# A nanobody against an HSR domain-containing protein

The site on this HSR domain-containing protein mixes hydrophobic helix surfaces with lysines and arginines. A binder faces the problem of covering nonpolar surface without stranding nearby charges away from water.

Target sequence: MFSLVQNKKISHEAFLNHFKQNKVEISNTITELFPFLESLRDCSLIMEESYNDSQEAHRNLIPVGKVVYNTLCCLEKNFGRSLLQVLFSRVHLKEYPDLIHLSKQRREKSREPA

Starting nanobody: QVQLVESGGGLVQPGGSLRLSCAASGFTLDDYNMGWFRQDPGKEREFVAALLWLDDSPAYADSVKGRFTISRDNAKNTLYLQMNNPKPEDTAVYYCARSDYVFTVDYENAYDYWGQGTQVTVSS

Folding the sequences together gives this model.
């Protein structure tokens, strides 16, 4: 379950920390490089050189999940709304359905100590 | 008992303006991502605009940027879409919708409640 601070709008820093903590899980849901790499390139979130390097890494038998993970590591340096909107876009959620679970927030009062 | 009711649709001249309203009941608008979608007959619903729970910022489809403005009135629990300089291609049924997802704005399947829709017709 994606956990957020209840009844409080989420800061940029909290989103960045959530992204950092879940890069492996995000990478596991992104099972094909298309459209992941193309979406990022077309939205100028990665440059053509980085796109080509990532494609070359996969051609050299680096697994998709590792290529994605390395790409996410680079993206966190310029983390922002554009990245989140592209990552959780309609195009990606149709191709990678399990990714939507990382986008969900539950807004309930916490009344039950565990 | 969640309910969304759109209103304010109708006929508008190109270059004019129209404001759509979406009255919400059964929940507080400010607690969710809220969106406007539109649909031509025989096509999938198209994203128009969203107001993000995250930071109250708007998001717009490229086709409406600079012309449409999404906003809300928390006291009336009502979402708005101000449509300025409408074009004939903006003719559609417009739907208000609610989403429980934080990061996703433009995917219709992330929205769990929908209004009945209101027709907007931009004369040629």
């Amino acid at each position: 379950m994606f956990s957020l601070v209840q009844n409080k709008k989420i800061s940029h820093e909290a989103f960045l920390n959530h992204f950092k903590q879940n890069k492996v899980e995000i990478s596991n849901t992104i099972t094909e490089l298309f459209p992941f790499l193309e979406s990022l390139r077309d939205c100028s979130l990665i440059m053509e050189e980085s796109y080509n390097d990532s494609q070359e890494a996969h051609r050299n038998l680096i697994p998709v999940g590792k290529v994605v993970y390395n790409t996410l590591c680079c993206l966190e340096k310029n983390f922002g709304r554009s990245l989140l909107q592209v990552l959780f876009s309609r195009v990606h959620l149709k191709e990678y359905p399990d990714l939507i679970h990382l986008s969900k927030q539950r807004r309930e009062k916490s009344r039950e100590p565990a | 008992q969640v309910q969304l009711v759109e209103s304010g649709g109708g006929l508008v001249q190109p270059g004019g303006s129209l404001r759509l309203s979406c009255a919400a009941s059964g929940f507080t608008l400010d607690d969710y991502n809220m969106g406007w979608f539109r649909q031509d007959p025989g096509k999938e619903r198209e994203f128009v605009a969203a107001l993000l729970w995250l930071d109250d910022s708007p998001a717009y489809a490229d086709s409406v940027k600079g012309r449409f403005t999404i906003s809300r009135d928390n006291a009336k629990n009502t979402l708005y879409l101000q449509m300025n300089n409408p074009k004939p291609e903006d003719t559609a049924v417009y739907y208000c919708a609610r989403s429980d997802y934080v990061f996703t704005v433009d995917y219709e399947n992330a929205y769990d409640y929908w209004g009945q829709g209101t027709q907007v017709t931009v004369s040629s």

All structures and binding effects here are computed, not measured. Each round mutates the best design so far, called the baseline. Mutations are always in the nanobody, and numbering is sequential along each chain.

## CDR3 and the neighbouring loops

Round 1 makes Tyr101Gln/Tyr107Arg in CDR3. Binder Tyr101 rests against target Ile100, Ser103 and Lys104, and Tyr107 against target Arg90, Leu93 and Lys94. For this variant, predicted affinity falls sharply relative to the baseline, and no reliable pose emerges. Lost aromatic packing or added charge beside basic residues could be responsible.

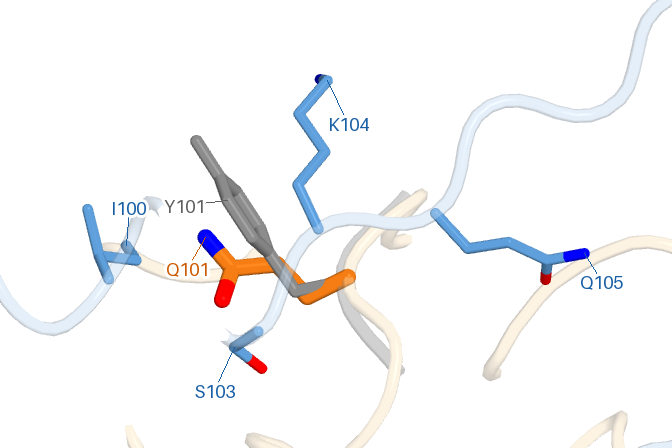
Tyr101Gln is overlaid on the earlier pose, with the old side chain gray, the new one orange, and target Ile100, Ser103, Lys104 and Gln105 blue. These views use one predicted model apiece and draw its polar contacts as dashes; the text goes by what most predictions agree on, which may be fewer bonds.

Round 2 tries Thr104Asp. The threonine hydrogen-bonds to target Ser103 and the Phe88 backbone, and touches Leu93. Computed against the baseline, the mutation is strongly negative for binding. The pose is uncertain, but a carboxylate probably suits this spot poorly, since it cannot donate a hydrogen bond as the hydroxyl can.

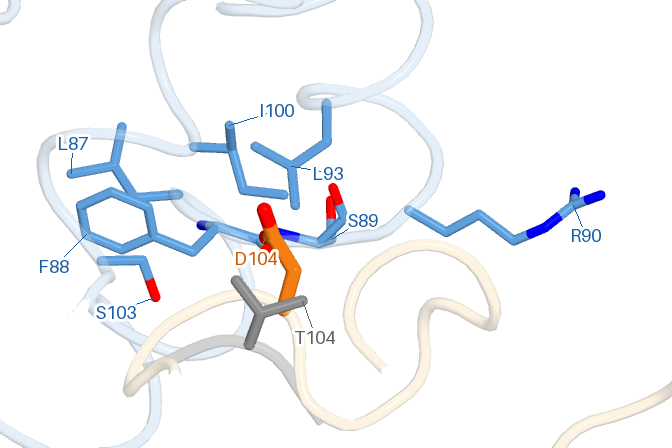
Thr104Asp is overlaid on the earlier pose near target Phe88, Leu93 and Ser103.

Round 3 makes Leu29Phe in CDR1, where the leucine has no persistent target contact. The variant is predicted to bind less tightly than the baseline. It has no dependable pose, and contacts do not explain the loss.

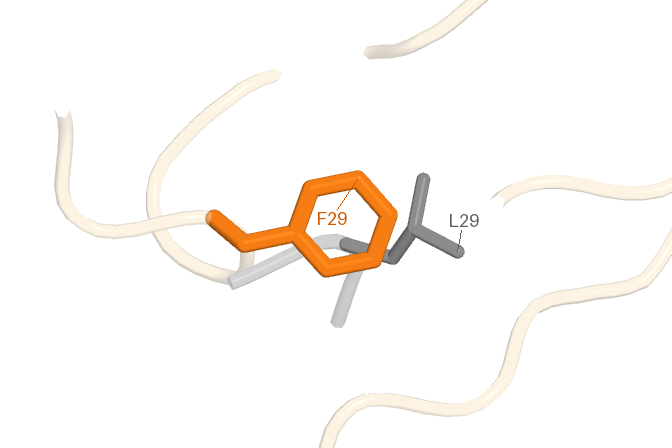
Leu29Phe is shown with no target residue close enough to draw.

Round 4 tests Leu54Tyr/Asp100Glu. Leu54, in CDR2, touches target Ile10 and Phe15; Asp100, in CDR3, forms a salt bridge with target Lys104 and a backbone hydrogen bond with Gln105. Predicted affinity stays about level, and the baseline is kept. The tyrosine additionally reaches target Arg81, while the glutamate only grazes target Arg107, and binder Phe103 loses its backbone bond to target Ser103. Gains and losses may cancel.

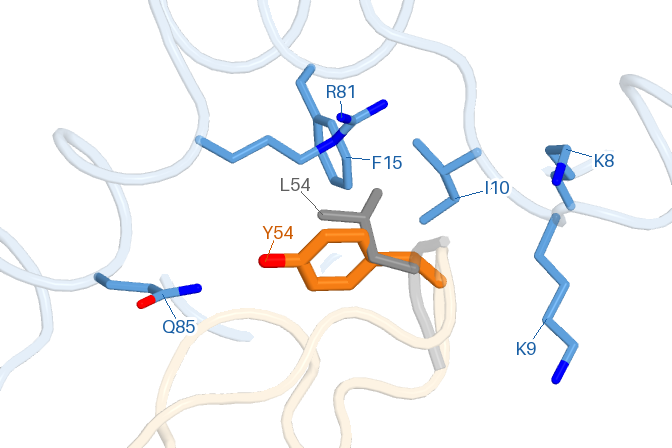
Leu54Tyr is shown with target Ile10, Phe15 and Arg81.

Round 5 tests Asp55Val/Tyr101His. Asp55, in CDR2, pairs with the charge of target Arg81, and binder Tyr101 lies on target Ile100, Ser103 and Lys104. The computed outcome is strongly negative against the baseline, with no trustworthy pose. Removing the salt bridge may be costly, but this round cannot separate the mutations.

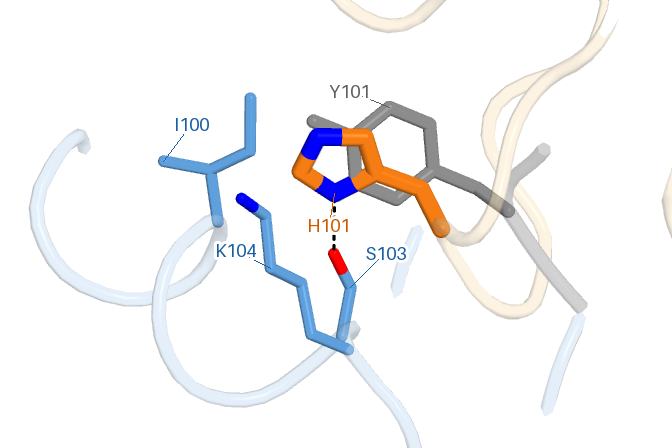
Tyr101His is shown with target Ile100, Ser103 and Lys104.

## The helical face around target Leu84

Round 6 makes Leu52Trp in CDR2, where the leucine only brushes target Arg81 and Gln85. The variant is predicted to bind more tightly and becomes the baseline. The indole lies against target Arg81, Leu84 and Gln85, probably filling space that leucine leaves open. Binder Thr104 gains contact with target Phe88 but loses a hydrogen bond to Ser103, and binder Tyr107 reaches target Ile100.

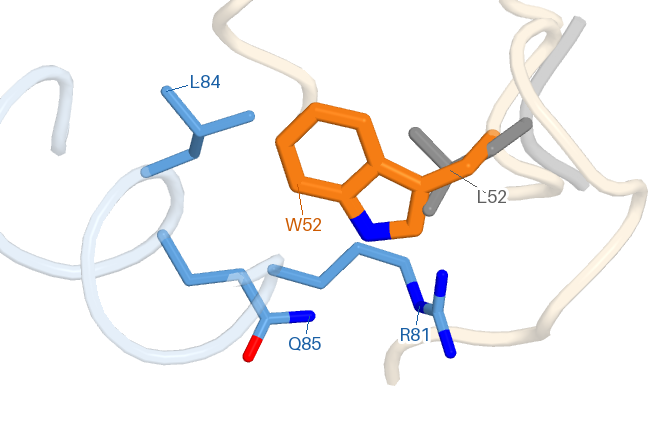
Leu52Trp is shown with target Arg81, Leu84 and Gln85.

Round 7 tests Tyr101His/Phe103Trp. The tyrosine touches target Ile100, Ser103 and Lys104; the phenylalanine sits among target Phe15, His18, Leu84 and Phe88, its backbone bonded to Ser103. Predicted affinity rises greatly, and both mutations join the baseline.

The histidine keeps the packing and adds hydrogen bonds to target Ser103 and the Ile100 backbone. The tryptophan extends to target Phe19 and pairs backbone to backbone with Ser103, although binder Glu108 loses packing against target Arg90. Either mutation could supply the gain. Histidine's presence here suggests that Asp55Val was the liability in round 5, though the backgrounds differ.

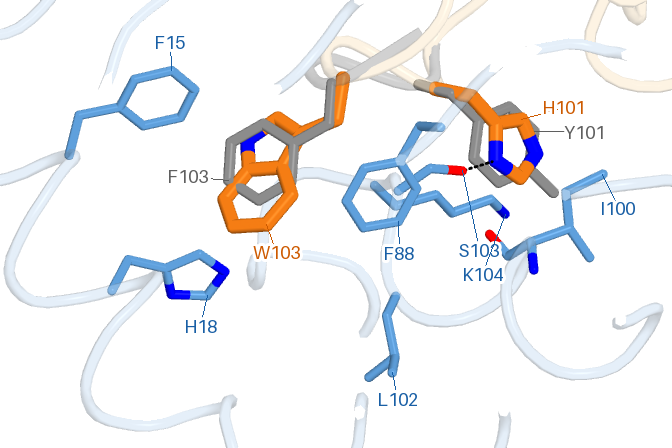
Tyr101His/Phe103Trp is shown with target Phe15, His18, Phe88, Ile100 and Ser103.

Round 8 tests Trp103Glu/Asp106Glu. The tryptophan occupies that largely hydrophobic pocket, while the aspartate touches target Ser89 and Arg90 and hydrogen-bonds to the latter's backbone. Computed against the baseline, the pair is very unfavourable for binding and cannot be placed reliably. Putting a charge among phenylalanines is a likely cause, though Asp106Glu may contribute.

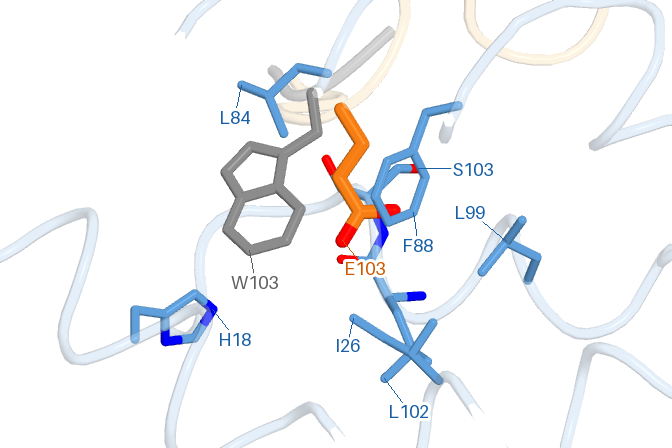
Trp103Glu is overlaid on the earlier pose near target His18, Leu84 and Phe88.

Round 9 changes the same pocket residue alone, with Trp103Val. The variant is predicted to bind far less tightly than the baseline. Valine still touches target Phe19, Leu84 and Phe88 but loses Phe15, His18 and Ser103. The pose shifts, taking binder Trp52 off target Leu84 and Gln85. Hydrophobicity alone seems insufficient without a large ring to fill the space.

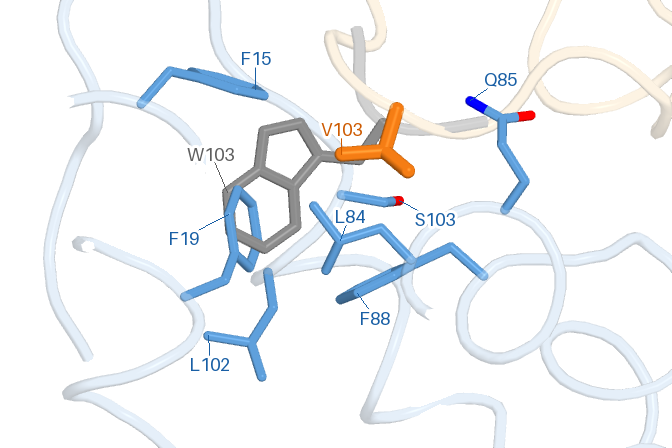
Trp103Val is shown with target Phe15, Phe19, Leu84 and Phe88.

## The flanks of the pocket

Round 10 tries Asp106Ser, at the CDR3 residue lying against target Ser89 and Arg90. Predicted affinity falls steeply relative to the baseline. Serine keeps the hydrogen bond to the target's Arg90 backbone but loses the packing. Aspartate's extra bulk, and perhaps its charge near the arginine, appears to matter.

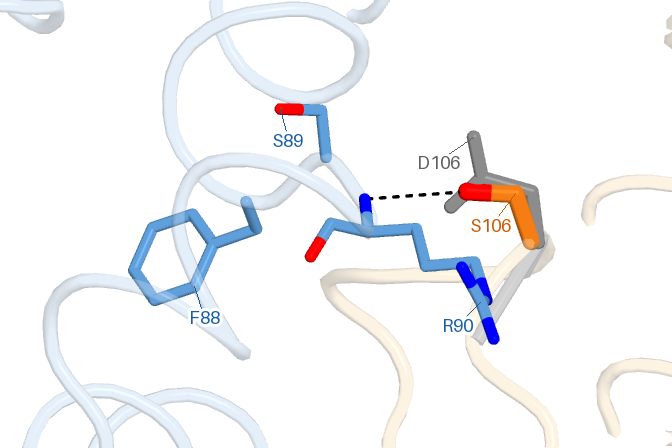
Asp106Ser is shown with target Phe88, Ser89 and Arg90.

Round 11 makes Asp100Ser, where the aspartate lies against target Lys104 in a salt bridge. Computed against the baseline, the change is negative for binding. Serine hardly reaches the lysine, while binder Trp103 gains contact with target Leu102. Since the glutamate variant in round 4 holds level without this bridge, negative charge here may matter more than the particular pairing.

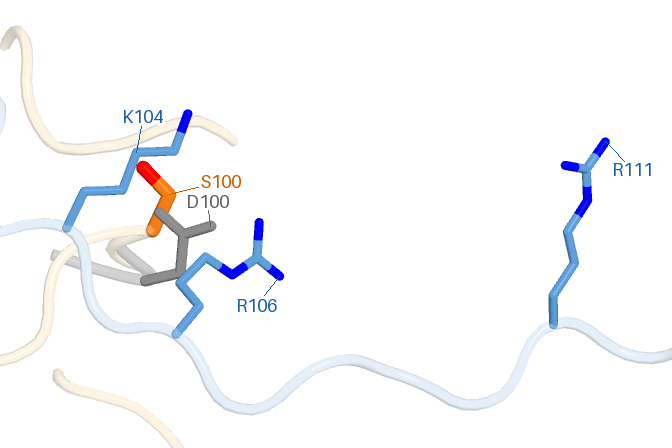
Asp100Ser is shown with target Lys104, Arg106 and Arg111.

Round 12 tries His101Phe. The histidine touches target Ile100, Ser103 and Lys104, hydrogen-bonding to the serine and the isoleucine's backbone. The variant is expected to bind much less tightly than the baseline, and its pose is unresolved. Histidine and tyrosine both offer a ring with a polar group, so the missing polarity is a plausible cause.

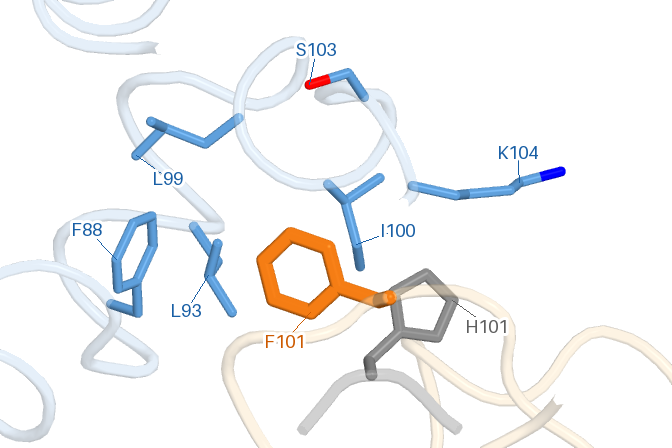
His101Phe is shown with target Ile100, Ser103 and Lys104.

Round 13 tests Ser57Tyr/Tyr107His. Ser57, in CDR2, hydrogen-bonds to target Arg81, and binder Tyr107 covers target Arg90, Leu93, Lys94 and Ile100. Predicted affinity drops far below the baseline, with no reliable pose. Crowding at the serine's position or reduced coverage by the smaller ring could each explain it.

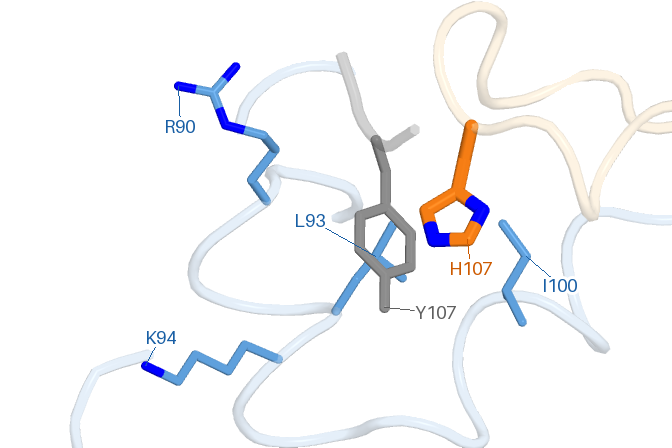
Tyr107His is shown with target Arg90, Leu93, Lys94 and Ile100.

## The surroundings of target Phe15

Round 14 makes Val102Asp in CDR3, where the valine pairs backbone to backbone with target Ser103. The computed outcome is positive for binding, and the mutation enters the baseline. Aspartate keeps that bond, touches target Phe15 and forms salt bridges with target Arg107 and Lys109. Binder Asp31 also gains hydrogen bonds to target Ser110. These gains apparently outweigh losing the bridge from binder Asp100 to target Lys104 and the bond from binder His101 to target Ile100.

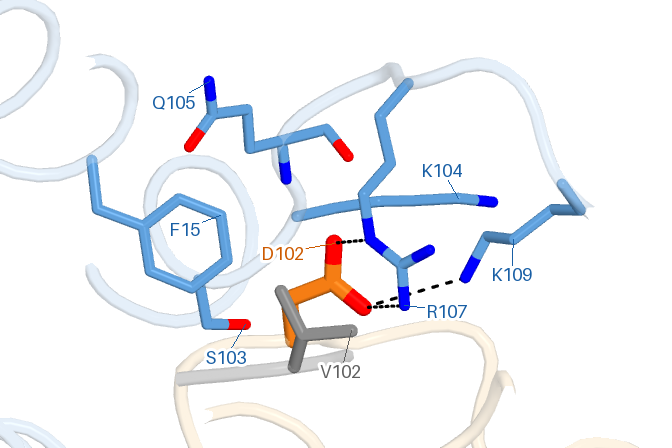
Val102Asp is shown with target Phe15, Ser103, Arg107 and Lys109.

Round 15 tries Trp53Phe in CDR2. The tryptophan touches target Ser11, Phe15 and Arg107, with a backbone hydrogen bond to Lys8. The variant is predicted to bind about as tightly as the baseline, which stays unchanged. Phenylalanine retains only the contact with target Phe15, suggesting that the others add little.

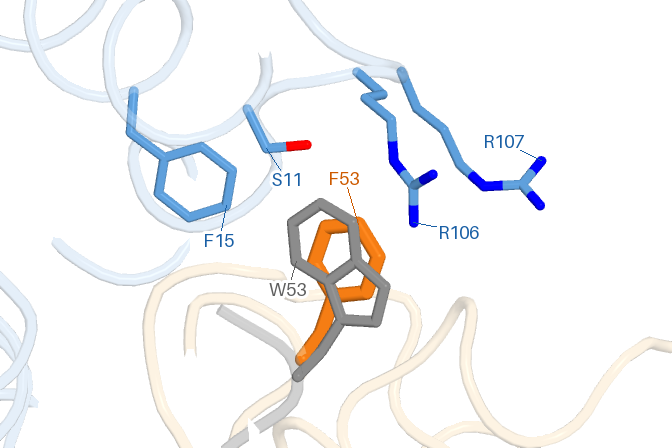
Trp53Phe is shown with target Ser11, Phe15 and Arg107.

Round 16 tests Leu54Ile/Tyr107Trp. The leucine meets target His12, Phe15 and Arg81, and the tyrosine meets target Arg90, Leu93, Lys94 and Ile100. Predicted affinity falls sharply relative to the baseline, and the pose is uncertain. Both mutations preserve chemical class, so a mismatch in shape at either position is plausible.

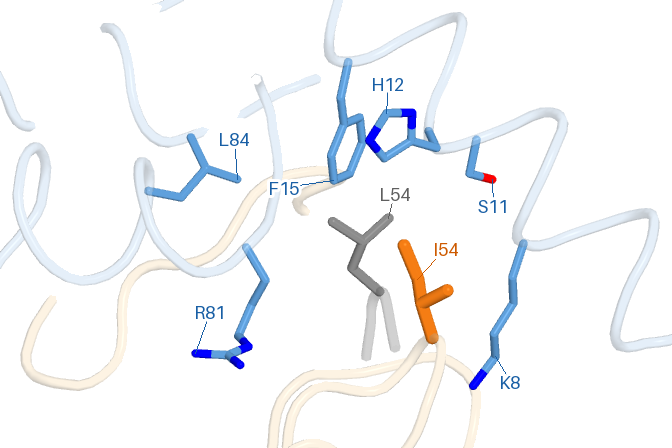
Leu54Ile is overlaid on the earlier pose near target His12, Phe15 and Arg81.

## The interface as a whole

The best design carries Leu52Trp/Tyr101His/Val102Asp/Phe103Trp. It is predicted to bind far better than the start, and its interface is modelled with confidence.

Final nanobody: QVQLVESGGGLVQPGGSLRLSCAASGFTLDDYNMGWFRQDPGKEREFVAALWWLDDSPAYADSVKGRFTISRDNAKNTLYLQMNNPKPEDTAVYYCARSDHDWTVDYENAYDYWGQGTQVTVSS

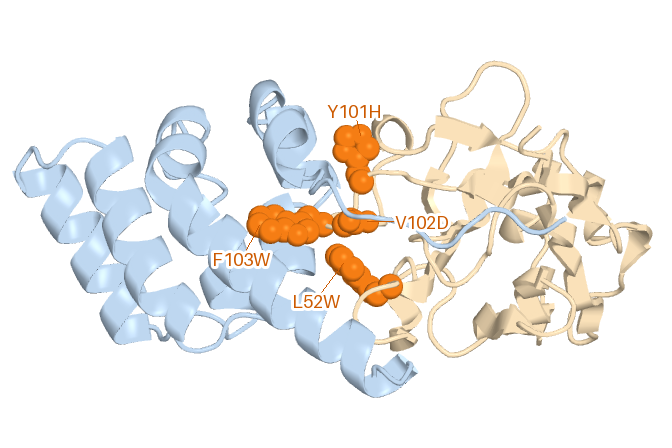
The final complex shows the target in pale blue and the binder in pale orange, with the mutated side chains as orange spheres.

The predictions favor an interface centred on CDR3. Binder position 103 takes a large aromatic, best seen as tryptophan alongside a hydrogen-bonding histidine at 101. Around them, the preferred residues are Asp102 facing target Arg107 and Lys109, Thr104 by target Phe88, and Asp106 beside target Arg90. In CDR2, Trp52 covers the helix around target Leu84, while position 53 accepts a smaller ring.

Binder Asp55 and Tyr107 are sensible to keep, although they are only changed in pairs, as is Asp100, tested only before Asp102 is present. The predictions argue against a small or charged residue at binder position 103, phenylalanine at 101 or 29, aspartate at 104 and serine at 106. Overall, they favor rings fitted to the hydrophobic helices, with acidic groups placed where the target's basic side chains can reach them.